# Side chains and backbone at a minibinder interface with PCu(A)C

The target is the copper chaperone PCu(A)C from Sphingomonadales: MLKKMRKSHSRQAMLGFLAVLAACDTSPRVEAEDAVITLPALAGRPGAAYFRLETNQAGDRLLRVETDAAGRAELHETMTAGGMAGMAPLASAPFDTDGTLAFTPGGRHAMLFDMKPGFAAGSKAKMTFTFEKAPPLTIVADVRGPGQGSADHQGH

The starting design is a 92-residue minibinder: ELTEEEVREIFKGYFQEVKDVFGVSFTEEDAEDFADSFLEGVKKKKNGIVPFKLTTEGETYNFPFETDSTDLKKQVDLAYFLVKELFAALSQ

Predicted starting complex, target first:
Amino acid sequence: MLKKMRKSHSRQAMLGFLAVLAACDTSPRVEAEDAVITLPALAGRPGAAYFRLETNQAGDRLLRVETDAAGRAELHETMTAGGMAGMAPLASAPFDTDGTLAFTPGGRHAMLFDMKPGFAAGSKAKMTFTFEKAPPLTIVADVRGPGQGSADHQGH
Amino acid sequence: ELTEEEVREIFKGYFQEVKDVFGVSFTEEDAEDFADSFLEGVKKKKNGIVPFKLTTEGETYNFPFETDSTDLKKQVDLAYFLVKELFAALSQ
Repeated sequence: MLKKMRKSHSRQAMLGFLAVLAACDTSPRVEAEDAVITLPALAGRPGAAYFRLETNQAGDRLLRVETDAAGRAELHETMTAGGMAGMAPLASAPFDTDGTLAFTPGGRHAMLFDMKPGFAAGSKAKMTFTFEKAPPLTIVADVRGPGQGSADHQGH
Repeated sequence: ELTEEEVREIFKGYFQEVKDVFGVSFTEEDAEDFADSFLEGVKKKKNGIVPFKLTTEGETYNFPFETDSTDLKKQVDLAYFLVKELFAALSQ
């Protein structure tokens, strides 16, 4: 295909535009992925939130999680060793040195108390994360049925 | 204010969930033994630690969990969540 042909004038405009965008990328930011709220199997019992966070800000930590799907959240960590398992509350969760923080089934989670009855599997809920250094982050989480803390869709 | 009978009924529902999600075989006797261990453990709470255990399929799992709560409803929820997180970790 012969190139046809935007002229050099278009290239100059594009370069000027990109320079402006690059200057904005130095701000402290946190991004979330795989954010899920898992419904309890029994009404009136707690649910869970799982998520992965990435920061560009060294030494930051997660202080609090909130959601419109629950009355409150507590951060917890499960620890297993030598045929014992224990659970303890976390006051905060620091990002790893590579800038990642994972809350996954069998490890760390946000335990969600006083779940609101209007959130069915397949619906959406807001989650707000509060950090020591970065500004708060609000995202949309997928609401899933019991025991589906990660994508439980087969075939892809 | 939960009664002991209400706690036992709640744990029957929890055991059904754990069985359905993780494929663990629980007998009715396992569920009753678990409820007994939990109810005894909350009475023996010391220094914020509730001692309790689960025995199933010939294995015994010890589950000390930490709470400052005296609310039986919250203690039931913590025990439920700890068991669920254990079997999630074991089924990795």

Binder helix 3 lies across target strands bearing Y50, M87, H109 and M111. Binder strand 2 runs beside target M84 and A85, and helix 1 meets the target loop containing A41, L42 and R45. All structures and binding outcomes here are computational estimates, and none has been measured.

## The helices and the flank of strand 2

The L78->A variant shows far poorer predicted binding than the start. Binder L78 rests against target M87 and M111, and with alanine the binder cannot be placed reliably. A methyl group is probably too short to reach these methionines. The starting design remains the current lead.

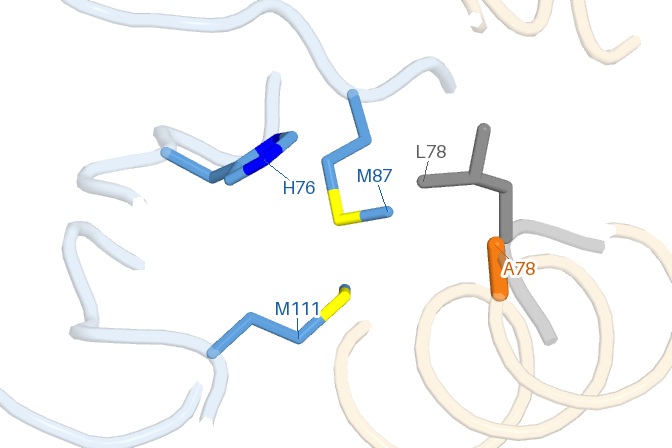
L78->A beside target H76, M87 and M111, with the old side chain gray, the new one orange and target residues blue. Only one of the repeated predictions is pictured each time, with dashes for its possible hydrogen bonds; a bond that most other predictions lack is treated as absent in the text.

Modelling T60->N suggests essentially unchanged binding. Binder T60 has no lasting contact, and asparagine only grazes target G83. Binder N62 gains a backbone hydrogen bond to that glycine, while binder P64 loses contact with target M84. The mutation is not kept.

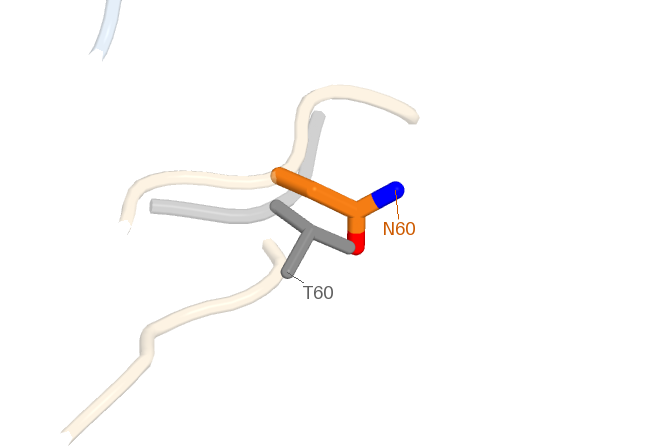
T60->N, with no target residue near enough to draw.

With Y14->R and Q92->A together, predicted binding strength seems far lower than for the current lead. Binder Y14 lies against target L42 and R45, whereas binder Q92 only brushes target P105 and G106. The variant has no dependable bound structure and is dropped. Repulsion between the new arginine and target R45 is plausible, but neither mutation is tested alone.

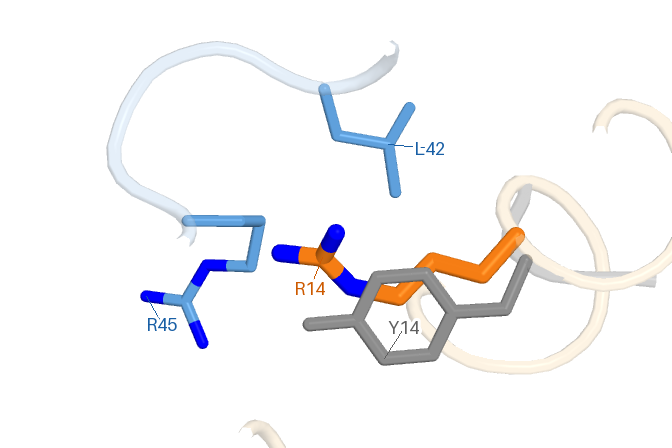
Y14->R, laid onto the earlier design's pose, beside target L42 and R45.

The variant with Y14->F and Y61->K shows about the same computed binding. Binder F14 loses target R45 and hardly reaches L42, while position 61 has no persistent contact before or after. Binder I10 and Y80 now meet target R45, which may compensate. Neither mutation is carried forward.

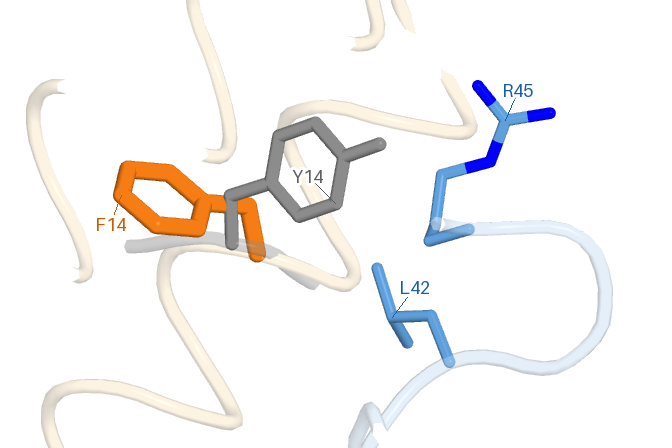
Y14->F beside target L42 and R45.

## Around the target strand from M84 to M87

Modelling P64->Q suggests far better binding. Both side chains lie against target M84, but binder Q64 also forms backbone hydrogen bonds with target A85 and M87. Proline has no amide hydrogen to donate, so the gain probably comes from fuller strand pairing and may not require glutamine specifically. Some packing is lost elsewhere, including binder V21 on target G147. This variant becomes the current lead.

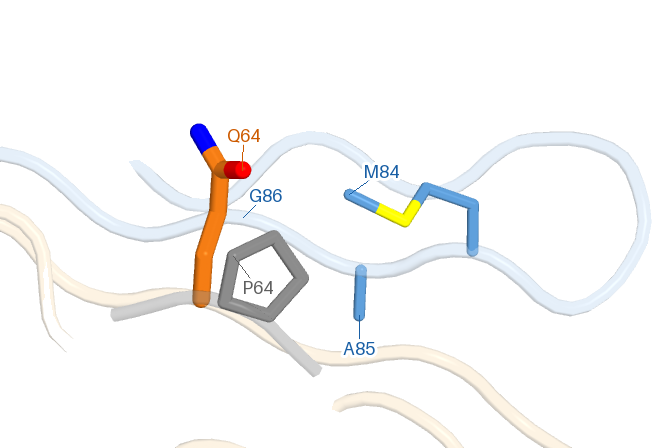
P64->Q beside target M84, A85 and G86.

Predicted binding strength for F81->M seems higher than for the current lead. Binder F81 contacts target A48, H109 and M111; methionine keeps these and adds target P46 and M87. A flexible chain may follow this uneven surface better than a rigid ring. Binder L78 also gains contact with target H76, and the mutation is kept.

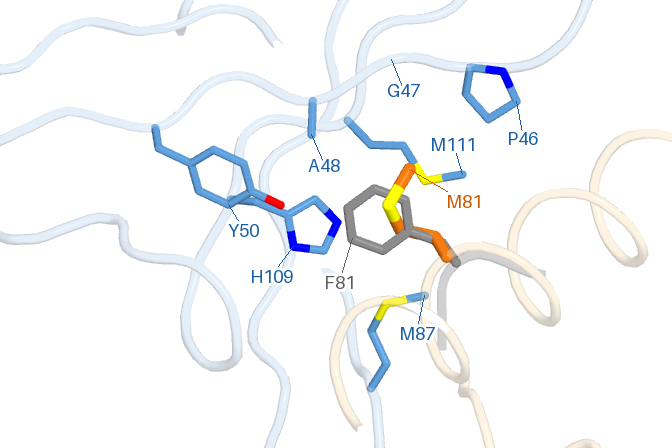
F81->M among target P46, A48, M87, H109 and M111.

The F63->L variant shows better predicted binding. Both residues sit against target A85, so that contact alone does not explain the gain. Binder Y61 now meets target G83, and binder E17 hydrogen bonds to the backbone of target A41, perhaps reflecting a small shift in seating. L63 joins the current lead.

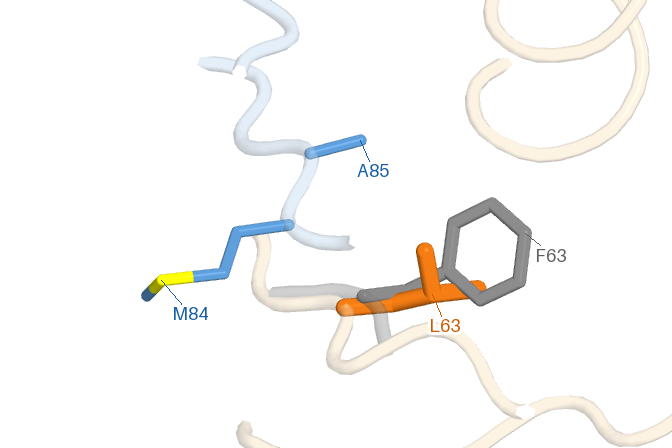
F63->L beside target M84 and A85.

Modelling N62->G suggests little change in binding. Glycine preserves the hydrogen bonds to target G83 and A85, which run from backbone to backbone and need no side chain. Binder L63 loses target A85 while binder V21 regains target G147. The lead keeps N62.

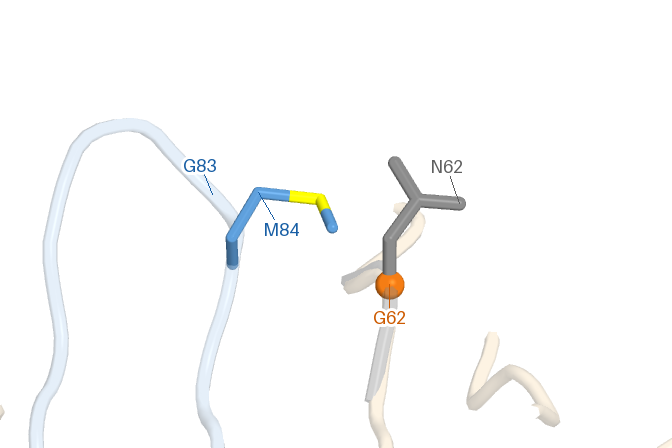
N62->G beside target G83 and M84.

## The rim of the interface

Expected binding strength for binder A88->L seems level with the current lead. Alanine already touches target P105, and the larger leucine finds no further partner. Binder V21 picks up target G147, but binder E17 loses its hydrogen bond to target A41. Alanine stays.

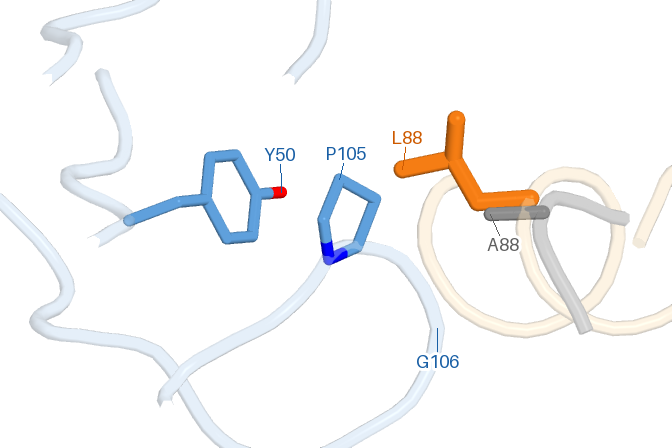
Binder A88->L near target Y50, P105 and G106.

The variant with Y14->L and E17->M shows better computed binding. Binder L14 gives up tyrosine's packing against target L42 and R45, only skimming the former. Binder M17 still rests on target A41, but lacks glutamate's hydrogen bond there and its contact with target P146. Meanwhile, new hydrogen bonds link binder Y80 to the target A41 backbone and binder K84 to target Y50. The benefit may therefore be indirect, with helix 3 settling more closely. Neither mutation can be credited alone, and both enter the lead.

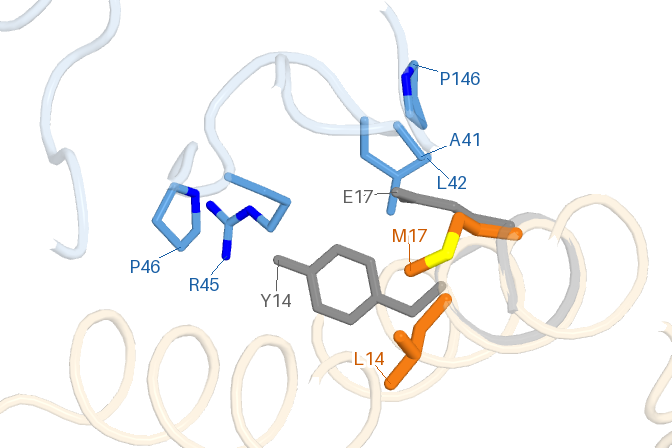
Y14->L and E17->M near target A41, L42, R45 and P146.

Modelling N62->M suggests unchanged binding. The backbone bonds to target G83 and A85 persist, and binder Y80 adds a contact with target L42. As with glycine, side-chain identity appears to matter little here, and the mutation is set aside.

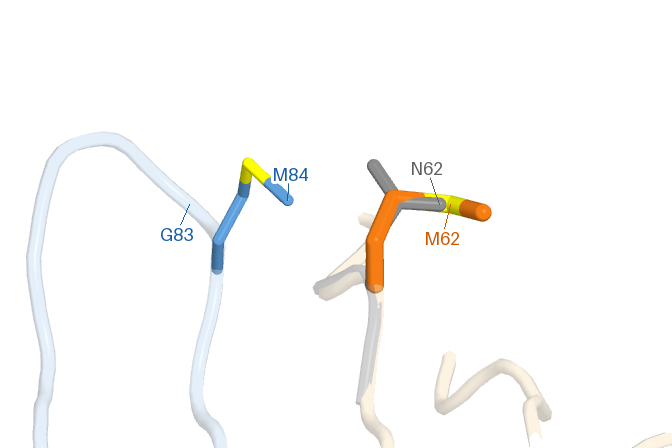
N62->M beside target G83 and M84.

Predicted binding strength for E66->I seems on a par with the current lead. Either residue pairs with the backbone of target M87 and lies against target A88 and P89, so the charge looks dispensable. The lead retains E66.

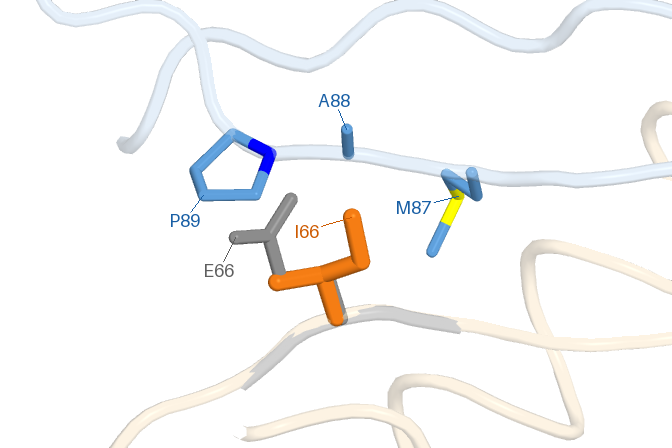
E66->I beside target M87, A88 and P89.

## Helix 3 and strand 2 on the target's strands

The E85->M variant shows poorer predicted binding. Binder E85 hydrogen bonds to target Y50 and the backbone of target G106. Methionine covers the same surface and also reaches target P105 and G107, but makes neither bond, and the bond from binder K84 to target Y50 disappears too. Extra packing apparently cannot replace this polar network, so E85 stays.

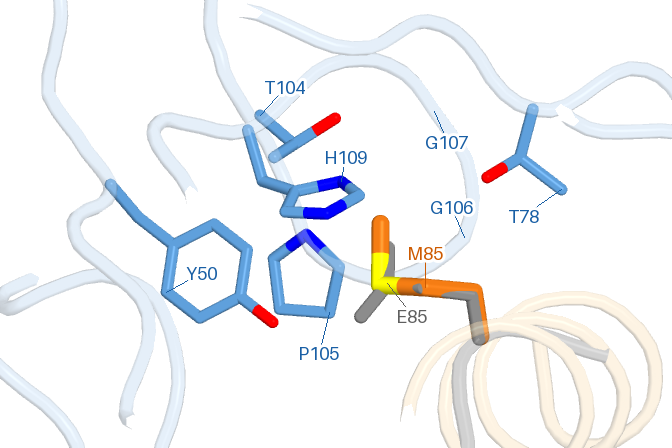
E85->M among target Y50, T78, P105, G106 and H109.

Modelling E85->T with L86->G suggests far poorer binding. The short threonine loses glutamate's hydrogen bonds and scarcely reaches target T78 and G106. Glycine removes leucine's faint contact with target T80 and A85, and may also destabilize the helix. Binder Y61 and N62 lose their hold on target G83 as well. The effects of the two mutations cannot be separated, and both are dropped.

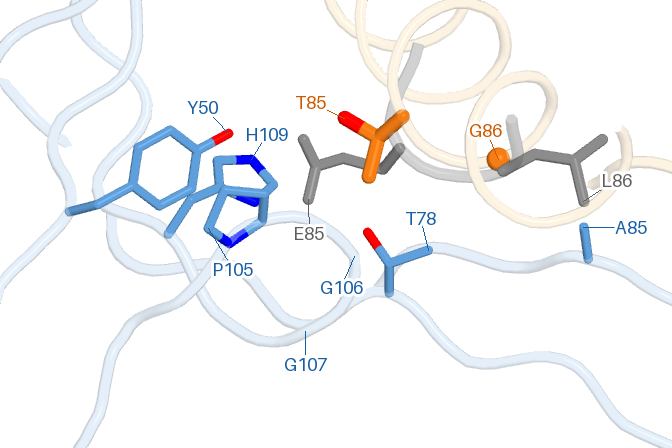
E85->T and L86->G near target Y50, T78, A85 and G106.

With F65->Y and L78->F, computed binding strength seems level with the current lead. Either ring at binder position 65 only brushes target M87. Binder F78 loses leucine's contact with target H76 but keeps target M87 and M111, suggesting room for a larger hydrophobic group. The lead is unchanged.

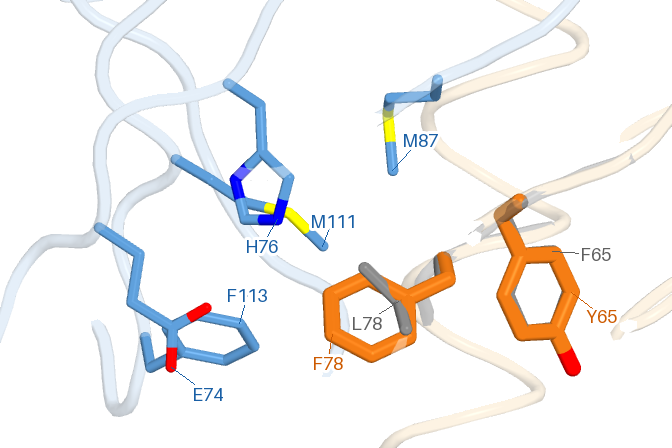
F65->Y and L78->F near target H76, M87, M111 and F113.

The variant with N62->I and L78->V shows about the same predicted binding. Binder I62 maintains the backbone bonds to target G83 and A85. Binder V78 loses target H76 and only just reaches target M87 and M111, while binder F65 and A89 gain contacts with target M87 and T80, respectively. Valine may retain just enough of the bulk that alanine lacks, although the surrounding sequence also differs between those variants. Neither mutation is kept.

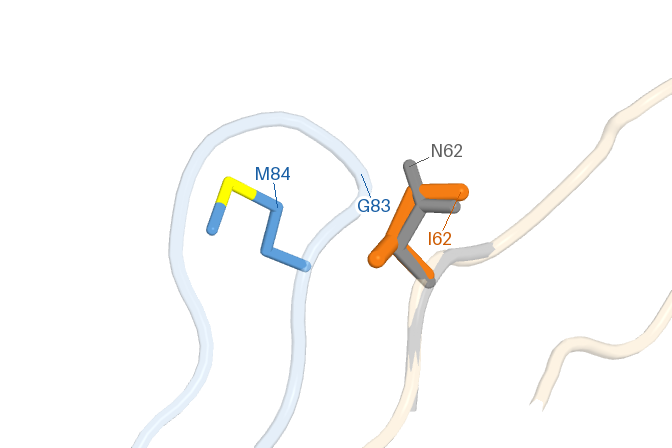
N62->I beside target G83 and M84.

## The whole interface

The best design in the series carries Y14->L, E17->M, F63->L, P64->Q and F81->M, and is predicted to bind far better than the start, with a confidently modelled interface.

Its sequence is: ELTEEEVREIFKGLFQMVKDVFGVSFTEEDAEDFADSFLEGVKKKKNGIVPFKLTTEGETYNLQFETDSTDLKKQVDLAYMLVKELFAALSQ

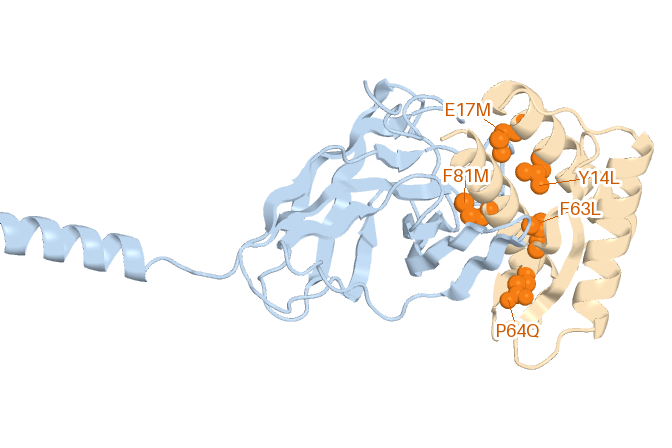
The final complex, with the target pale blue, the binder pale orange and side chains that differ from the start as orange spheres.

The predictions favor a binder strand whose backbone at positions 62, 64 and 66 pairs with target G83, A85 and M87. Positions 62 and 66 tolerate the substitutions tried, and leucine is preferred to phenylalanine at 63.

On binder helix 3, they favor a hydrophobic residue larger than alanine at 78 and a flexible methionine at 81, both against target M87 and M111. Binder position 85 is best served by glutamate, which accepts hydrogen bonds from target Y50 and G106. Salt bridges from binder K74 to target E74 and binder D77 to target R45 also appear in the model, though no variant tests them. On helix 1, leucine at 14 and methionine at 17 are favored as a pair.

The predictions argue against proline at binder position 64, alanine at 78 and loss of the carboxylate at 85. Arginine at 14 and glycine at 86 are also suspect, although each appears only alongside another mutation.